Fitting a helical minibinder to the sigma factor SigL

How does a small protein hold on to a surface that is part grease and part charge? Our target is the bacterial ECF RNA polymerase sigma factor SigL, from bacterium BMS3Bbin02. The site is mostly helical, and it mixes alanines, leucines and aromatic rings with arginines and aspartates. A binder has to cover the nonpolar parts while leaving the charged groups either water or a partner.

The target sequence, which may be a single domain: MITLNHRPMTSDDLLSQRGEDLRDTSDQIRQFVSRDYGKVVAAVGAATGDRDAAQDGVQTALLKVIGDGHKPDQLAAWVTVVAINEVRQVHRRRKTEQRVTERPADTTTQPIEGIAAATDLYAAIADLPERQREIVLMFYYLDTSVTDIAAAMKISSGTVKTQLHRARATMATRLGINEQGAT

The starting binder, 63 residues long: MSEDEKIEEFYRKLKEAKGDPKKRLKIAFEFLRKEGTDDEAEEAIEIIREFIKVVMGEVFFLN

Folding the sequences together gives this model.
Amino acid sequence: MITLNHRPMTSDDLLSQRGEDLRDTSDQIRQFVSRDYGKVVAAVGAATGDRDAAQDGVQTALLKVIGDGHKPDQLAAWVTVVAINEVRQVHRRRKTEQRVTERPADTTTQPIEGIAAATDLYAAIADLPERQREIVLMFYYLDTSVTDIAAAMKISSGTVKTQLHRARATMATRLGINEQGAT
Amino acid sequence: MSEDEKIEEFYRKLKEAKGDPKKRLKIAFEFLRKEGTDDEAEEAIEIIREFIKVVMGEVFFLN
């Protein structure tokens, strides 16, 4: 157990970037960590229901994405998808070992009154099927395009659009917005 | 109803819903049910984005 660091593959893996500097890739990763990291952790926590595991999952996912080389400006989508899988793996491991250490905290609280609309929308997102919830968070919260979501999740753009459409219908119903009685 | 009439009604409803986040969200969701044109869809998409970013910031920030 020696080589702990996944040294970024430098020029040998990315020689195709003739006009770009490998130092730019390192700067983009640093910028992701400083600007996007918190949002990605929040999205993974919301998608999996486990904010504590989300931090570890995102850190692990980031290391995997960097070690695989070519990183476009879309690190957030790739890291999010991989991190969700990491957290799900943790959940399966806990279930198999039957650890009873989990305590749900109901004191997410709201020191401010009048957040009912915000709370309703958050609950509607939390009630989405997991695949739809992931896509909604990437598309609306992380500003990830349909194309990039599709690439990160390895599904078609048409599937992403269909899932977004269904998610919006479900959220609208949960919010009391859906008035399609006219059919 | 023509596309222009649907767009004008969308913006009129948004004006009337100024200051009412729930109504604005409803208008955006209703507009997107039909997967309208990309231009009008983008405005409604941005409204939903704004609300989701606020929701996530409130829940995450206020903890």

Nothing here has been tested at the bench, and every structure and every effect on binding is computed. The binder meets the site with its second and third helices. Each candidate is built on the best design so far, which we call the reference, and is compared with it.

We begin with F29L, in the binder's second helix, and the target is predicted to find it an unchanged partner. The phenylalanine lies against the target's R168, M171, A172, L175 and I177. Leucine is shorter and no longer reaches L175, but it covers the rest, which seems to be enough in this setting. The starting design remains the reference.

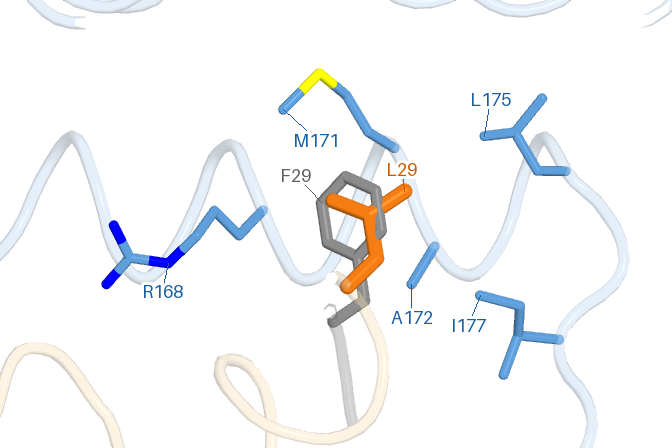
F29L beside the target's R168, M171, A172, L175 and I177, with the old side chain in gray, the new one in orange and target residues in blue. Dashes in these pictures mark polar contacts in a single prediction; the text counts only contacts that most of the models share.

The K26L variant is expected to bind about as well as the reference. On the same helix, the lysine rests against the target's I177, and leucine adds L175, while the binder's F29 and I52 pick up the target's L121. The extra nonpolar contact brings no evident benefit, so we keep the lysine.

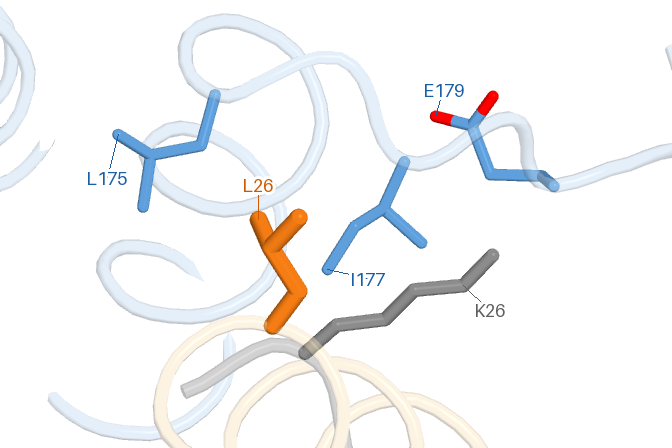
K26L with the target's L175, I177 and E179.

Now take K53R, in the third helix, and its computed consequence for complex formation: no difference. Lysine and arginine both lie along the target's Y141 and form a salt bridge with D143. Either offers a greasy stem with a positive tip, which probably makes them interchangeable. The reference stands.

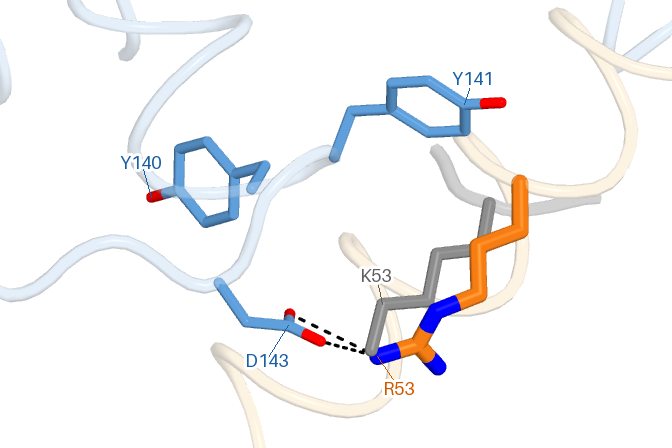
K53R with the target's Y140, Y141 and D143.

According to the prediction, the V59I variant binds no differently from the reference. Near the end of the third helix, valine only grazes the target's Y122. Isoleucine settles against that ring, and its backbone makes a hydrogen bond to the target's R51. The contacts do not explain why this earns nothing, and valine stays.

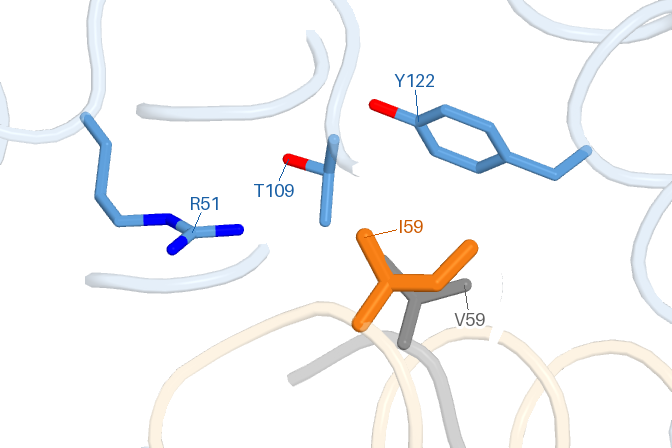
V59I with the target's R51, T109 and Y122.

If we put R33L into the second helix, the target is expected to find the binder a tighter partner. The arginine only brushes the target's H165, N178 and Q180, whereas leucine sits against R168 and A169. A plausible reading is that we have removed a positive charge from beside a target arginine and supplied a nonpolar surface for its stem. This candidate becomes the reference.

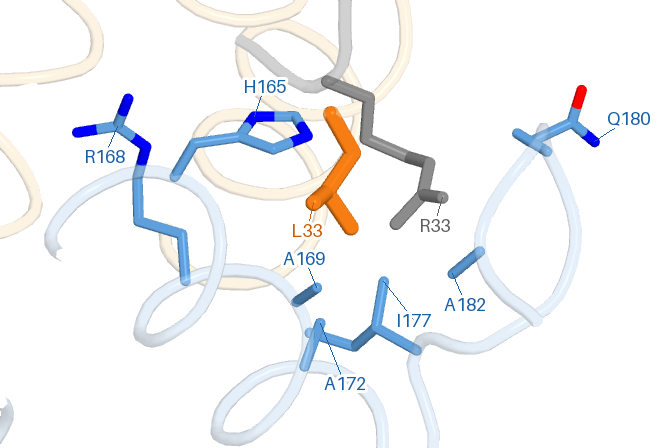
R33L with target residues including H165, R168, A169 and Q180.

The F29D + E58Y + L62W variant is predicted to bind far less avidly than the reference. Beforehand, the binder's F29 covers the patch around the target's M171 and A172, E58 touches the target's I115, and L62, in the tail, has no lasting contact. Afterwards the complex cannot be placed reliably, so we have no new contacts to read. Burying an aspartate against nonpolar residues is the natural suspect, but the substitutions arrive together and we cannot assign blame. All are dropped.

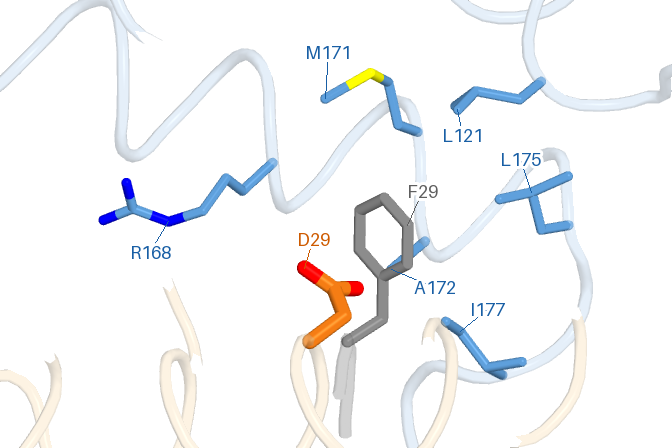
F29D with the target's L121, R168, M171, A172, L175 and I177.

For E58I, the computed effect on complex formation is a gain. This third-helix glutamate leans on the target's I115, and the isoleucine that replaces it just skims A118. So little contact hardly explains the result, though taking a carboxylate away from nonpolar neighbors may help. We carry E58I forward alongside R33L.

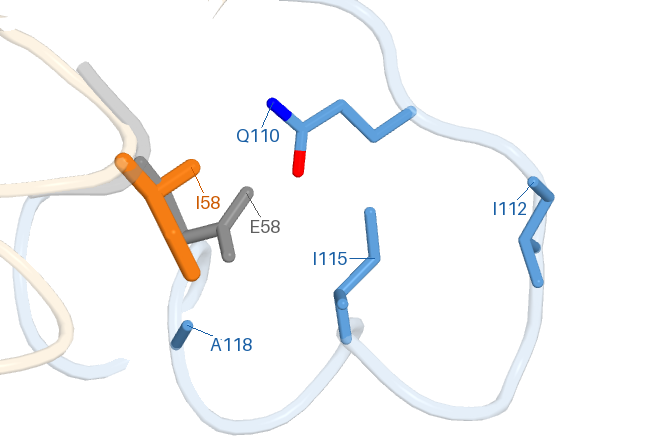
E58I with the target's Q110, I112, I115 and A118.

The prediction has M56F binding worse than the reference. Methionine reaches from the third helix in among the target's A42, A46, Y122, L137 and Y141. Phenylalanine gains I125 but gives up A42, and the binder shifts: its V55 leaves the target's L121, while its K22 finds a salt bridge with the target's D120. The pocket seems to suit a flexible chain better than a rigid ring, and we keep methionine.

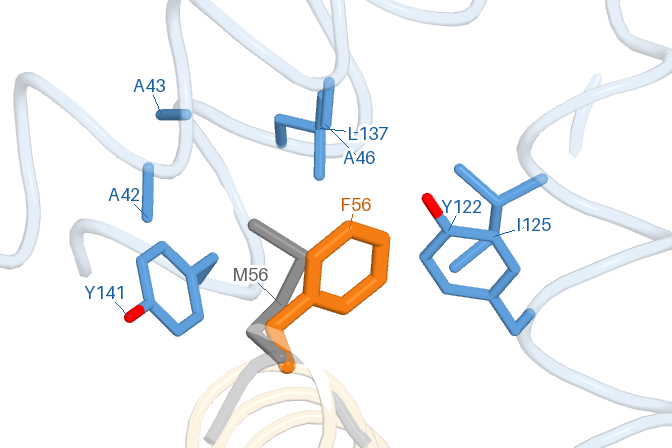
M56F with target residues including A42, A46, Y122, I125, L137 and Y141.

With T37P in the loop between the second and third helices, the binder is predicted to be a tighter partner. Threonine has no regular contact with the target, proline scarcely meets the target's K161, and the binder's I52 actually loses the target's L121. The contacts offer no explanation. Proline restricts the backbone and may steady the loop, but that is conjecture. T37P joins the reference.

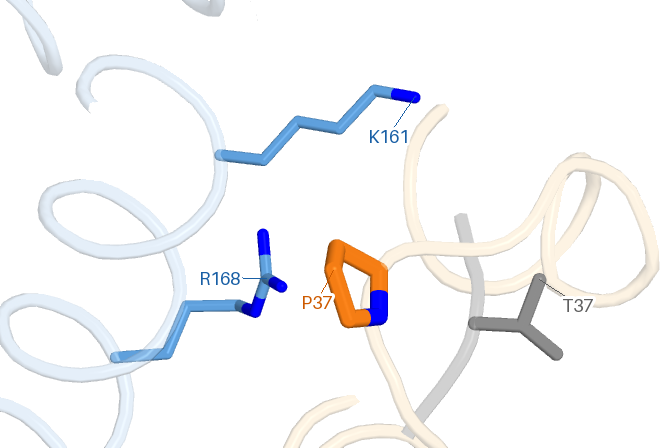
T37P with the target's K161 and R168.

We return to F29L, now on the updated reference, and this variant is predicted to bind less avidly. Leucine keeps the target's R168, M171 and A172, but this time misses I177 as well as L175. Elsewhere the binder's F51 gains the target's A117, while its R49 stops resting on F139 and its F60 leaves A46 and Y122. The cost of a smaller side chain at position 29 apparently depends on its surroundings. The reference is unchanged.

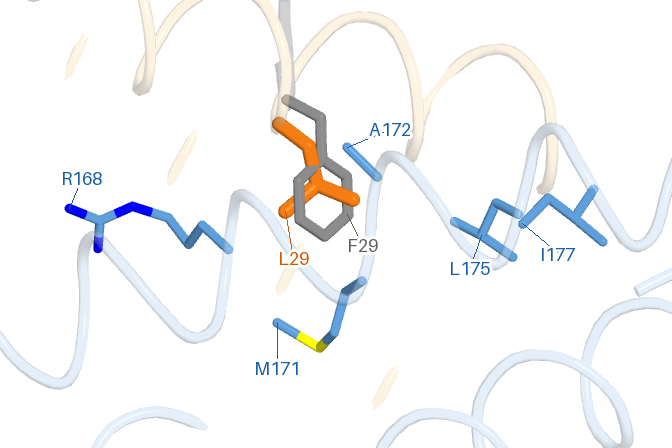
F29L with the target's R168, M171, A172, L175 and I177.

For I48M, in the third helix, the modelled consequence for binding is a loss. Both side chains lie against the target's Y140, so methionine finds no new partner. The binder's F60 gains the target's G45, but its R49 and I58 lose their packing on the target's F139 and I115, respectively. In this setting, the more flexible chain may unsettle the fit without offering anything in return. We do not adopt it.

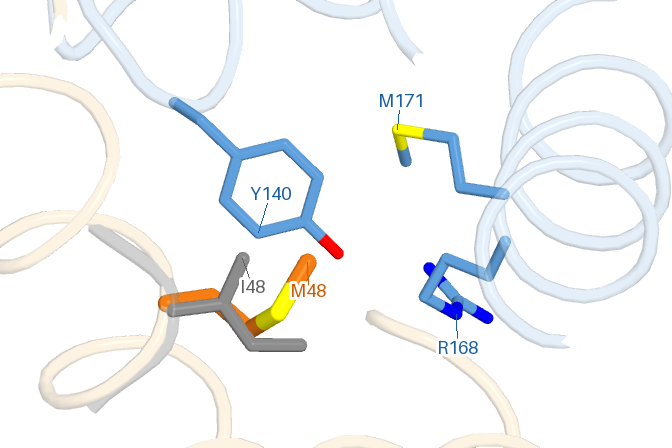
I48M with the target's Y140, R168 and M171.

According to the prediction, I45V binds much as the reference does. Valine, a little further back along the third helix, meets the target's F139 just as isoleucine does, and the binder's P37 now touches the target's H165. The extra carbon appears dispensable, but with nothing gained, isoleucine stays.

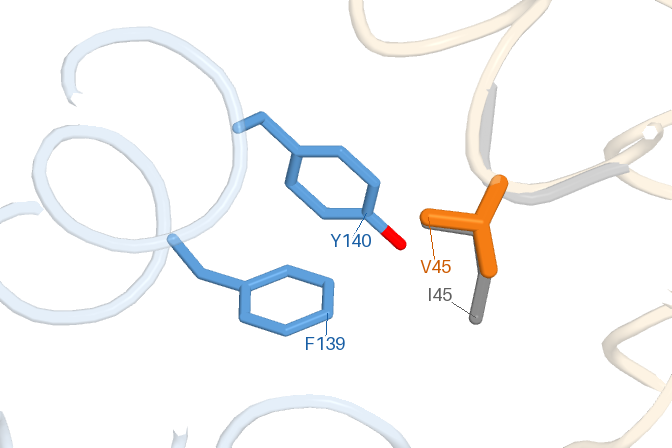
I45V with the target's F139 and Y140.

If E30F + L32I + K53L goes into the binder, the target is expected to find it a far looser partner. Binder position 30 moves from the target's I177 to E179 and A182, and position 32 stays on R168. Leucine at 53 still meets Y141 but cannot form the salt bridge with D143, and the binder's R49 no longer packs against the target's F139. The lost charge pair is a reasonable suspect, although a β-branched isoleucine could also strain the second helix. We cannot separate these effects, and the reference holds.

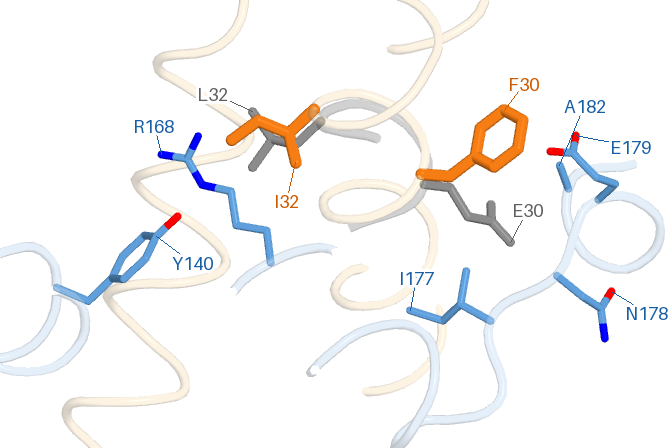
E30F + L32I with target residues including R168, I177, E179 and A182.

The L25F + F29L + I48M variant is predicted to bind more avidly than the reference. In the second helix, L25 has no steady hold on the target, but phenylalanine there reaches the target's L121 and L175. L175 is the very residue that position 29 gives up on becoming leucine. Methionine at 48 now spans the target's Y140 and R168. The binder's K22 also pairs with the target's D120, while its I52 loses I125.

Recall that F29L and I48M each lose, alone, against this same reference. The new ring may cover what L29 leaves open, but we never see L25F by itself, so the credit belongs to the combination. It becomes the reference.

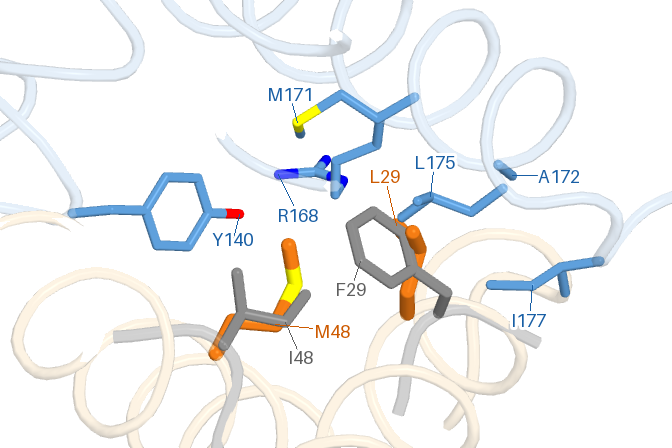
F29L + I48M with the target's Y140, R168, M171, A172, L175 and I177.

For K22Q + I52V + F60V, the computed effect on complex formation is no clear difference. Glutamine gives up the salt bridge with the target's D120, and valine at 52 keeps Y140 and Y141. F60 spreads over the target's A42, A46, R51 and Y122, whereas valine there only grazes A42 and R51, and the binder's F61 loses G38 and A42. These contacts may be expendable, or the substitutions may offset one another. We keep the reference.

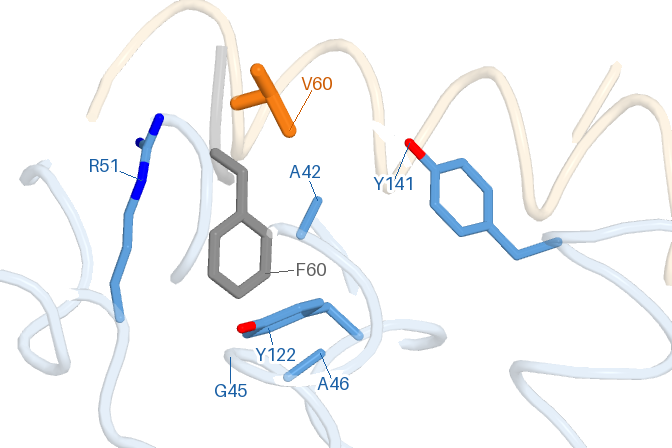
F60V with target residues including A42, A46, R51 and Y122.

Our best design, then, carries L25F + F29L + R33L + T37P + I48M + E58I. It is predicted to bind far better than the starting design, and its interface is modelled with confidence.

Its sequence: MSEDEKIEEFYRKLKEAKGDPKKRFKIALEFLLKEGPDDEAEEAIEIMREFIKVVMGIVFFLN

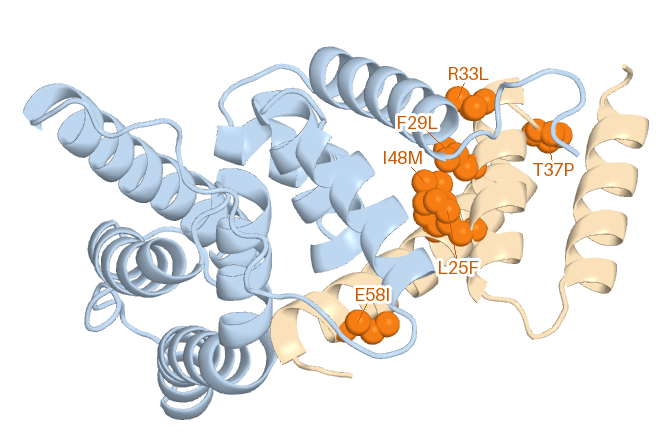
The final complex, with the target in pale blue, the binder in pale orange and the side chains that differ from the start as orange spheres.

So what does this target want? On the binder's second helix, the predictions favor a continuous nonpolar face: F25 and L29 sharing the patch formed by the target's L121, M171, A172 and L175, and leucines at 32 and 33 along the target's R168. On the third helix, they favor aliphatic side chains at 45, 48 and 52 against the target's F139, Y140 and Y141, with methionine at 48 helping only as part of the set with F25 and L29. The binder's V55 covers the target's A118, L121 and Y122, and a flexible M56 fills the pocket beside it. Isoleucine is preferred to glutamate at 58, and proline to threonine at 37.

The favored designs also keep positive charges facing the target's D143: arginine at 49, which hydrogen-bonds to the backbone of F139 too, and lysine or arginine at 53. The predictions argue against phenylalanine at 56 and against F29L or I48M in isolation. More tentatively, since these come only in groups, they warn against an acid at 29 and against removing the charge at 53. Extra nonpolar contact at 26 or 59 brings no predicted gain.